# Mutating a nanobody against a Corynebacterium MmcQ/YjbR protein

The target is a DNA-binding protein of the MmcQ/YjbR family from Corynebacterium.

Target sequence: MMDGSGIYAVARQRAGEMLGSQAQRPFGPDWEVFKVCGKVFLLLTAVTGQEQMIVKADPEDGQALRQQYPFIVPGYHMNKKHWVSVYPHGELQQQLIEELVTDSYRLVVEKLPRAQRPIYPEVLR

The site combines strand residues, including Lys35, Lys39, Val40, Leu43 and Trp83, with loops that carry Pro26, Phe27, Trp31, Gly38 and the stretch from Tyr76 to Lys81. The binder is a nanobody, numbered sequentially along its chain.

Starting sequence: QVQLVESGGGLVQAGGSLRLSCAASGFTDSDYWLYWYRQAPGKEREWVAAINIEDGKTEYADSVKGRFTISRDNAKNTVYLQMNSLKPEDTAVYYCYVLQDSVYWGQGTQVTVSA

Here is the predicted structure of the unmutated complex.
């Protein structure tokens, strides 16, 4: 039961709870980009005519998500192997949005230098 | 590492043409988009055009459709922005950008269109 305004509200709230998360609009007003330590983990845009969130996913998980859900497709303007786009849909639940945002954040943080791992952002708990 | 270097800016009269270049190096995966943005004095940055390096698919802002053409030369790792029928409102610093795992941008090149 998730519409376009709901996907943005949930995604922004979850991303804002992630420690070190910063929102920017590096491509003007049509794109909102969330970063941690300078690396992107969430994008929000409606330039395709409908609201969407774009998140990083493990390639095998991303492929499985795209096969399971018609509203999950390869990431718009992002590397299609590593990113997915999620569109509003009646079957899209808040918990899935939150899980996808959190998983994307974790994937990005896990690629940080190992020396930084003992001091994890609180949101990874 | 990733580097973006713009060139080709300058002074031109209204109705004239310029070709901007963005030399892009340090990328190992060709499935990415390169963007041109511009920023006029006292205004927010404005998206102009985009191209996917791998397949050549292009997108344009409404304000430049029919006047600007974005293209790539894979052999030179260079993206071009051909700007025709230039207007004074096209005056800006033009930036190329790449969005991958981070945001990468160049220093910009000045384009000035005189009446």
């Amino acid at each position: 039961m998730m519409d376009g305004s709901g996907i943005y509200a949930v995604a922004r709230q979850r991303a804002g709870e992630m420690l070190g998360s910063q929102a920017q609009r590096p491509f003007g007003p049509d794109w909102e980009v969330f970063k941690v330590c300078g690396k992107v983990f969430l994008l929000l845009t409606a330039v395709t005519g409908q609201e969407q969130m774009i998140v990083k996913a493990d390639p095998e998980d991303g492929q499985a998500l795209r096969q399971q859900y018609p509203f999950i497709v390869p990431g718009y303007h992002m590397n299609k192997k590593h990113w997915v786009s999620v569109y509003p849909h009646g079957e899209l639940q808040q918990q899935l949005i939150e899980e996808l945002v959190t998983d994307s954040y974790r994937l990005v943080v896990e690629k940080l230098p190992r020396a930084q791992r003992p001091i994890y952002p609180e949101v990874l708990r | 590492q990733v580097q973006l270097v713009e060139s080709g800016g300058g002074l031109v009269q209204a109705g004239g043409s310029l070709r901007l270049s963005c030399a892009a190096s340090g990328f190992t995966d060709s499935d990415y988009w390169l963007y041109w943005y511009r920023q006029a004095p006292g205004k927010e940055r404005e998206w102009v055009a985009a191209i996917n390096i791998e397949d050549g698919k292009t997108e344009y802002a409404d304000s430049v459709k029919g006047r600007f053409t974005i293209s790539r030369d894979n052999a030179k790792n260079t993206v071009y922005l051909q700007m025709n029928s230039l207007k004074p409102e096209d005056t800006a610093v033009y930036y190329c950008y790449v969005l991958q795992d981070s945001v990468y941008w160049g220093q910009g090149t000045q384009v000035t269109v005189s009446a």

All structures and changes in binding described here come from computation, not experiment. Each design is built on the reference, the best sequence so far, and compared with it. Mutations are always in the binder.

## D101Y and S102D

In CDR3, Asp101 forms a salt bridge with target Lys39 and a backbone hydrogen bond with target Val40, while Ser102 bonds to the backbone of target Gly38. Mutating them to tyrosine and aspartate is predicted to impair binding. No reliable pose emerges. The lost charge pair may be responsible, but the two mutations are not separated.

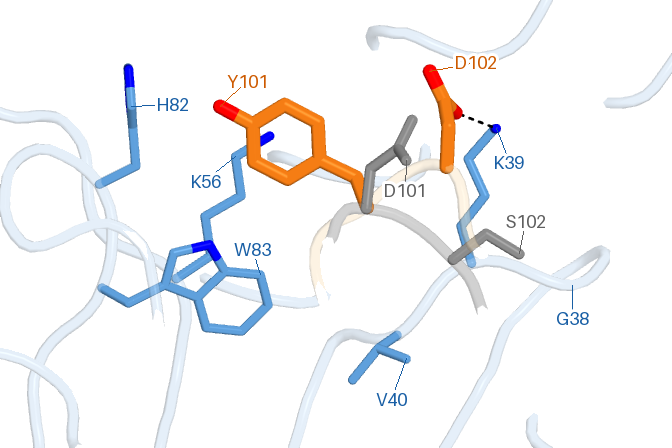
D101Y and S102D near target Gly38, Lys39 and Val40, with old side chains gray, new ones orange and target residues blue. Throughout, dashed lines are the polar contacts of just the one model drawn; the text follows the consensus of the predictions, so the two can differ.

## E59S

Glu59 in CDR2 hydrogen-bonds to target Tyr76 and His77. With serine here, predicted affinity decreases sharply. The binder's placement becomes uncertain, probably because serine is too short to reach either partner.

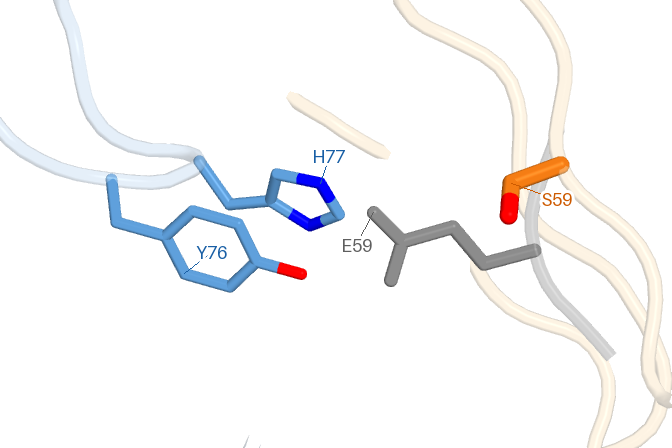
E59S beside target Tyr76 and His77.

## Y35F

Tyr35 in CDR1 lies against target His77 and hydrogen-bonds to it. Phenylalanine, which lacks only the hydroxyl, is predicted to improve binding, and Y35F joins the reference. The ring still rests on the histidine. The hydroxyl may cost more to bury than its hydrogen bond repays.

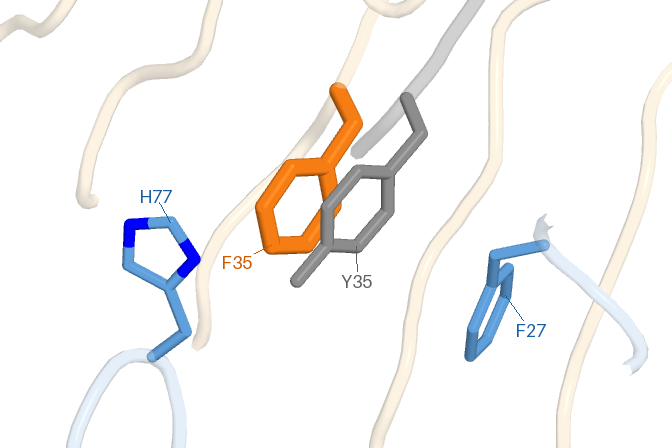
Y35F with target Phe27 and His77.

## E59R

Arginine replaces Glu59, which in this reference both bonds to target Tyr76 and His77 and lies against the latter. The design comes out far behind in the prediction, with no dependable pose. Arginine has length but, like serine, lacks the carboxylate that these partners seem to need.

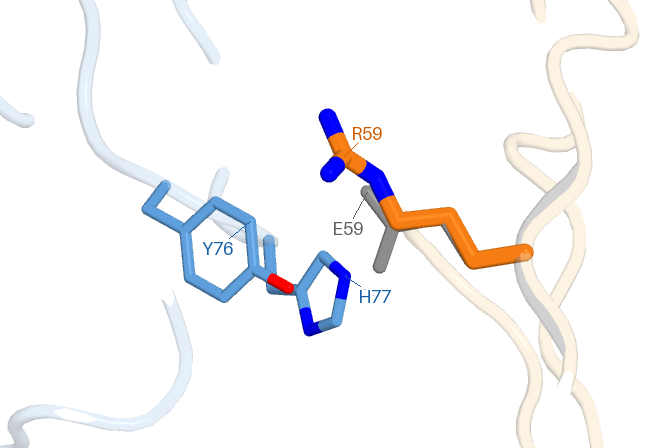
E59R laid onto the reference pose, beside target Tyr76 and His77.

## N52F

Asn52 in CDR2 only grazes target Lys80. Mutation to phenylalanine is predicted to diminish binding greatly. No clear binding mode remains, so perhaps a large nonpolar ring cannot be accommodated beside this loop.

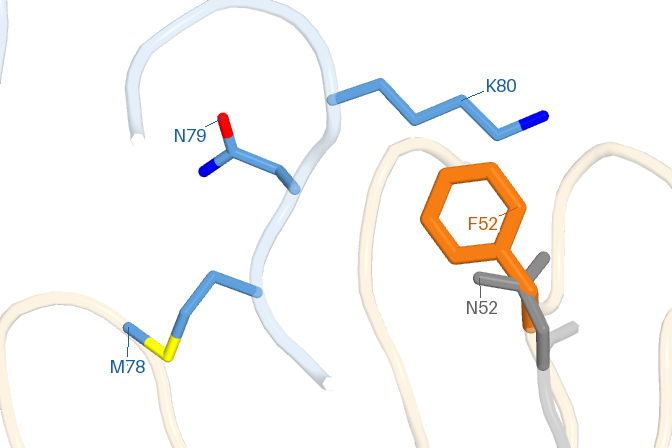
N52F near target Met78, Asn79 and Lys80.

## E54Y and L99P

Tyrosine replaces Glu54 in CDR2, which has no lasting target contact, and proline replaces Leu99 in CDR3, which nestles among target Phe27, Leu43 and Met78. Predicted affinity decreases steeply, and the pose is unresolved. Proline could remove hydrophobic packing and distort the backbone, although E54Y may also contribute.

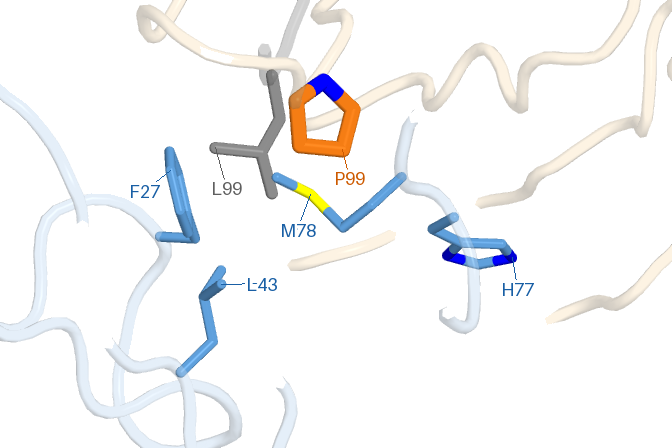
L99P among target Phe27, Leu43 and Met78.

## W33R

Trp33 in CDR1 presses against target His77. Arginine in its place is predicted to impair binding severely. The complex has no trustworthy geometry, plausibly because a broad aromatic face gives way to a positive charge near a lysine-bearing loop.

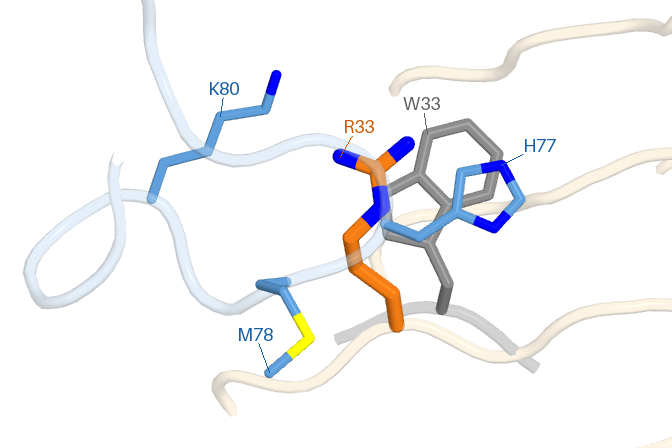
W33R beside target His77, Met78 and Lys80.

## L99E

Leu99, in contact with target Phe27, Leu43 and Met78, now becomes glutamate. This design falls far behind in the prediction and lacks a settled pose. The hydrophobic patch probably offers a carboxylate nothing to replace the water it must shed.

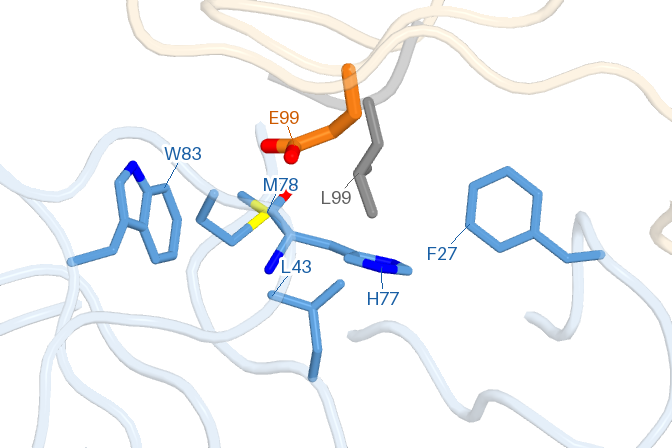
L99E overlaid on the reference pose, with target Phe27, Leu43 and Met78.

## N52L and V103T

Asn52, which brushes target Lys80, becomes leucine, and Val103 in CDR3, which rests on target Phe27, becomes threonine. Together they are predicted to diminish binding strongly.

Leu52 has no persistent contact, and Thr103 trades the packing for a hydrogen bond to target Lys35. Binder Leu99 and Ser102 gain contacts with target Val40 and Lys39, respectively, but binder Asp29 loses its bond to target Asn79. The gains apparently fail to offset the losses, and either mutation could be the cause.

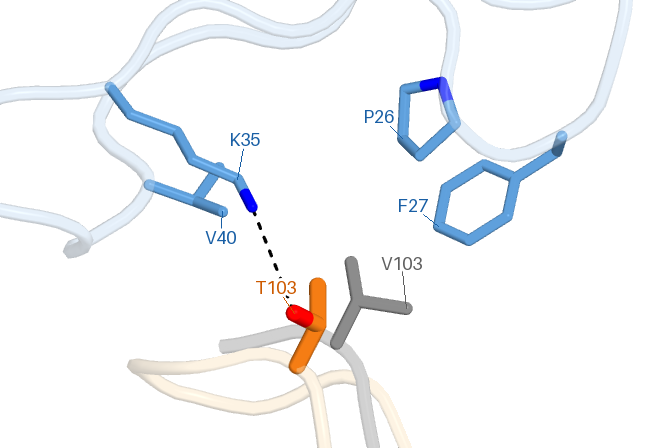
V103T near target Pro26, Phe27 and Lys35.

## D101F

Phenylalanine replaces Asp101, the partner of target Lys39 and Val40. A large decrease in predicted affinity follows. The ring merely skims target Gly38 and Val40, and both the salt bridge and the backbone bond disappear. New contacts from binder Leu99 to target Trp31 and binder Ser102 to target Lys35 do not compensate. As with the tyrosine earlier, an aromatic ring seems a poor substitute for this acid.

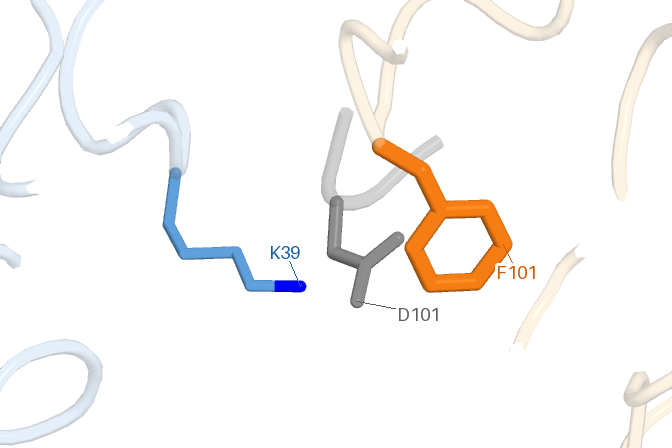
D101F beside target Lys39.

## Q100V

Gln100 in CDR3 makes only glancing contact with target Val40, Met78 and Trp83. Valine is predicted to boost binding, so the reference now carries Y35F and Q100V. Val100 itself only brushes target Met78 and Trp83, but its neighbor Asp101 gains packing against target Lys39. The branched side chain may steady CDR3 in a favorable shape.

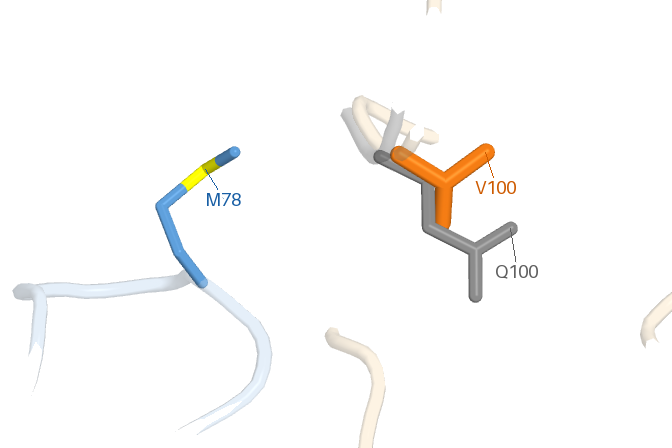
Q100V near target Met78.

## D31V

Asp31 in CDR1 lies against target Asn79 and bonds to it through its own backbone. It also forms a salt bridge with target Lys80 and bonds to that residue's backbone. With valine, predicted affinity decreases greatly, and no convincing pose is found. Valine can supply neither side-chain interaction with the lysine, which likely explains the loss.

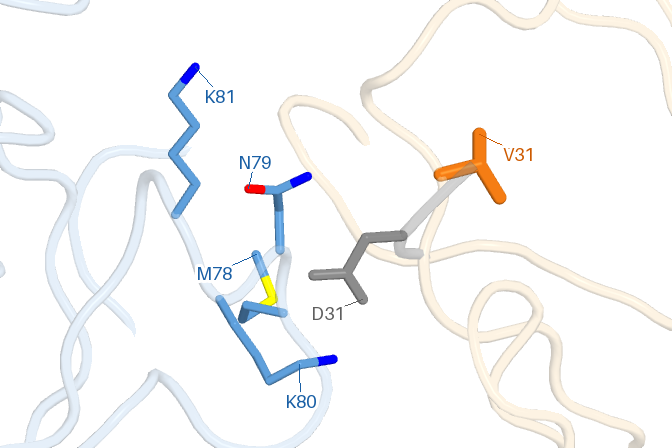
D31V superimposed on the reference pose, with target Asn79 and Lys80.

## F35W and V103I

Phe35, against target His77, grows to tryptophan, and Val103, against target Phe27, grows to isoleucine. Predicted affinity is essentially unchanged, and the reference stays.

Trp35 contacts target Phe27, Trp31 and His77, hydrogen-bonding to the last, while Ile103 reaches target Pro26, Phe27 and Lys35. However, binder Leu99 and Trp105 both lose touch with target Phe27. The larger residues appear to redistribute packing without improving it.

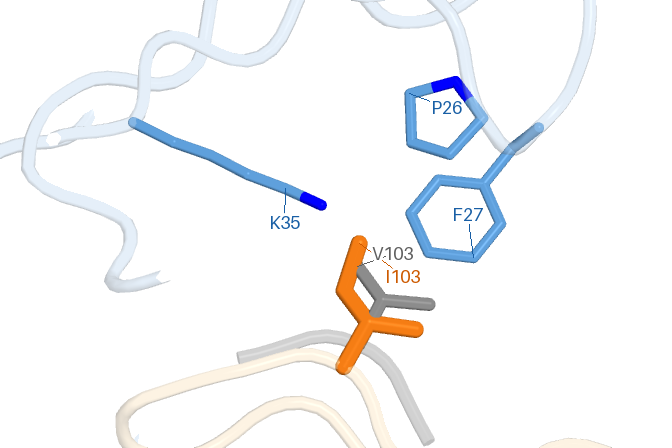
V103I with target Pro26, Phe27 and Lys35.

## S102A

Alanine removes the hydroxyl through which Ser102 bonds to the backbone of target Gly38. The design comes out about level in the prediction and is not kept. Ala102 lightly touches target Gly38, Lys39 and Val40, suggesting that the hydrogen bond is dispensable.

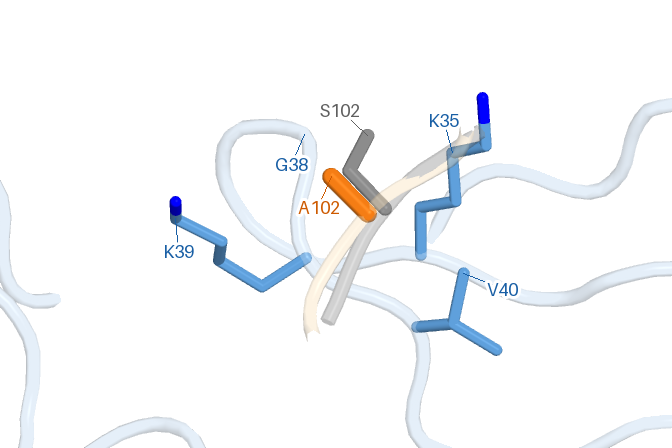
S102A beside target Gly38, Lys39 and Val40.

## D29Y

Asp29 in CDR1 hydrogen-bonds to target Asn79. Tyrosine here is predicted to impair binding markedly. It finds no stable partner, and although binder Trp33 gains contact with target Met78, binder Leu99 loses target Phe27. Removing the polar anchor may let the whole interface shift.

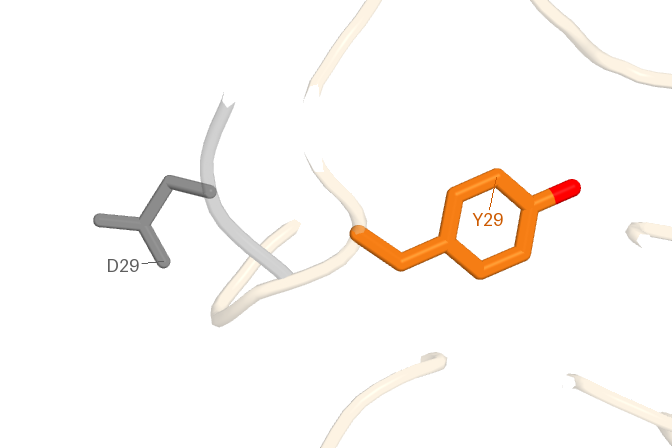
D29Y with the old binder laid onto the new pose and no target residue near enough to draw.

## L99A

In the current reference, Leu99 sits against target Phe27, Val40 and Met78. Trimming it to alanine puts the design far behind in the prediction, with its pose undetermined. Alongside the proline and glutamate results, this suggests that the position needs both nonpolar character and enough reach to fill the patch.

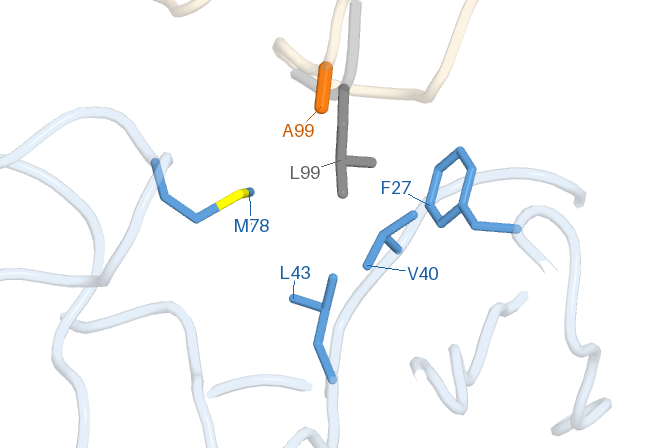
L99A placed on the reference pose, among target Phe27, Val40, Leu43 and Met78.

## Y97D and S102A

Aspartate replaces Tyr97 in CDR3, which leans on target Phe27, and alanine again replaces Ser102, which bonds to target Gly38. Predicted affinity increases, and both mutations enter the reference.

Asp97 still contacts target Phe27, Ala102 only skims the surface, and binder Val103 gains packing against target Pro26. Because S102A alone is neutral on the same reference, the gain probably comes from Y97D, by itself or in combination. A smaller acidic residue might suit this lysine-rich site, but the contacts do not establish why.

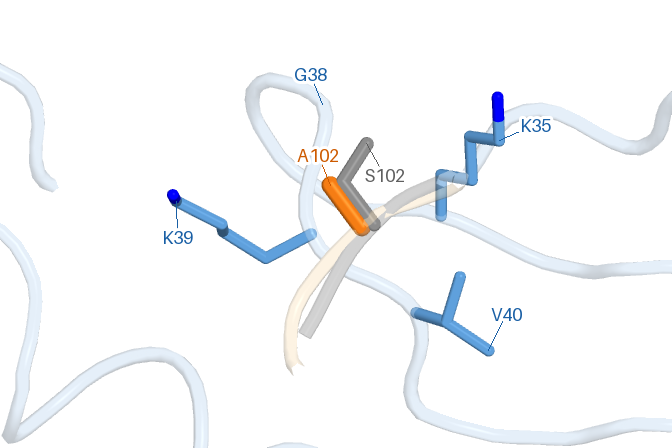
S102A in the double mutant, near target Lys35, Gly38, Lys39 and Val40.

## N52L

Leucine replaces Asn52, at the fringe of target Lys80, this time with no second mutation. The change is predicted to diminish binding heavily and leaves no reliable pose. Leucine and phenylalanine both fare poorly, so asparagine's compact polar group may support CDR2 in a way that its slight target contact does not reveal.

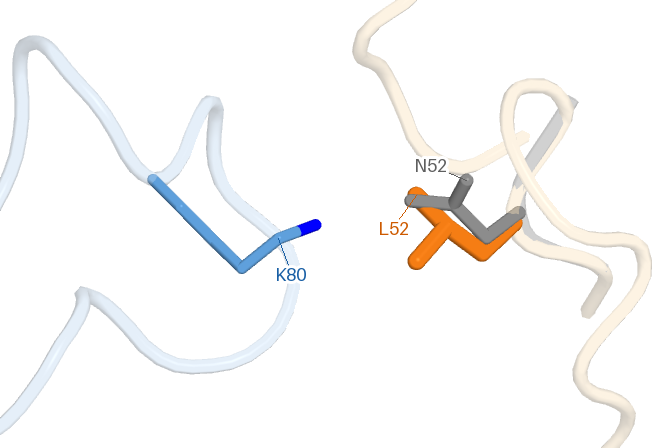
N52L overlaid on the reference pose, beside target Lys80.

## F35Y

Phe35, resting on target His77, regains its original hydroxyl. Predicted affinity decreases sharply, and the binder can no longer be placed with confidence. This agrees with the earlier Y35F result. Since tryptophan is tolerated alongside V103I, the difficulty seems to lie in the hydroxyl's placement more than in size.

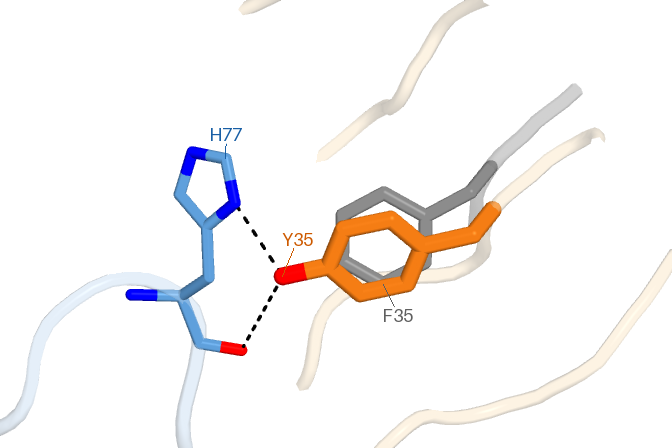
F35Y beside target His77.

## The design with Y35F, Y97D, Q100V and S102A

The best design carries these four mutations. It comes out far ahead of the starting nanobody in the prediction, and its interface is modelled with confidence.

Final sequence: QVQLVESGGGLVQAGGSLRLSCAASGFTDSDYWLFWYRQAPGKEREWVAAINIEDGKTEYADSVKGRFTISRDNAKNTVYLQMNSLKPEDTAVYYCDVLVDAVYWGQGTQVTVSA

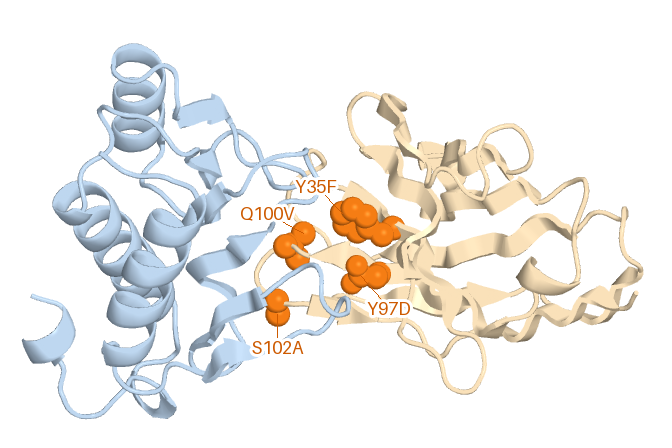
The final complex, with the target pale blue, the binder pale orange and the mutated side chains as orange spheres.

## What the target wants from a binder

The predictions favor a hydrophobic center flanked by acidic anchors. At the center, binder Leu99 supplies a sizable aliphatic side chain to target Phe27, Val40, Leu43 and Met78, while binder Tyr37, Asp97, Val103 and Trp105 also gather around target Phe27. Target His77 is best served by aromatic faces at binder positions 33 and 35, with phenylalanine preferred to tyrosine at 35.

The anchors are binder Asp29 and Asp31 at target Asn79 and Lys80, binder Glu59 at target Tyr76 and His77, and binder Asp101 at target Lys39. Every design that replaces one is predicted to bind less well. The predictions also favor asparagine at binder position 52, valine at 100 and probably aspartate at 97, while 102 accepts serine or alanine.

They argue against removing the anchoring carboxylates, putting arginine at binder position 33, shrinking or charging 99, and placing hydrophobic bulk at 52. Added contacts alone do not ensure higher predicted affinity, particularly when they displace existing ones.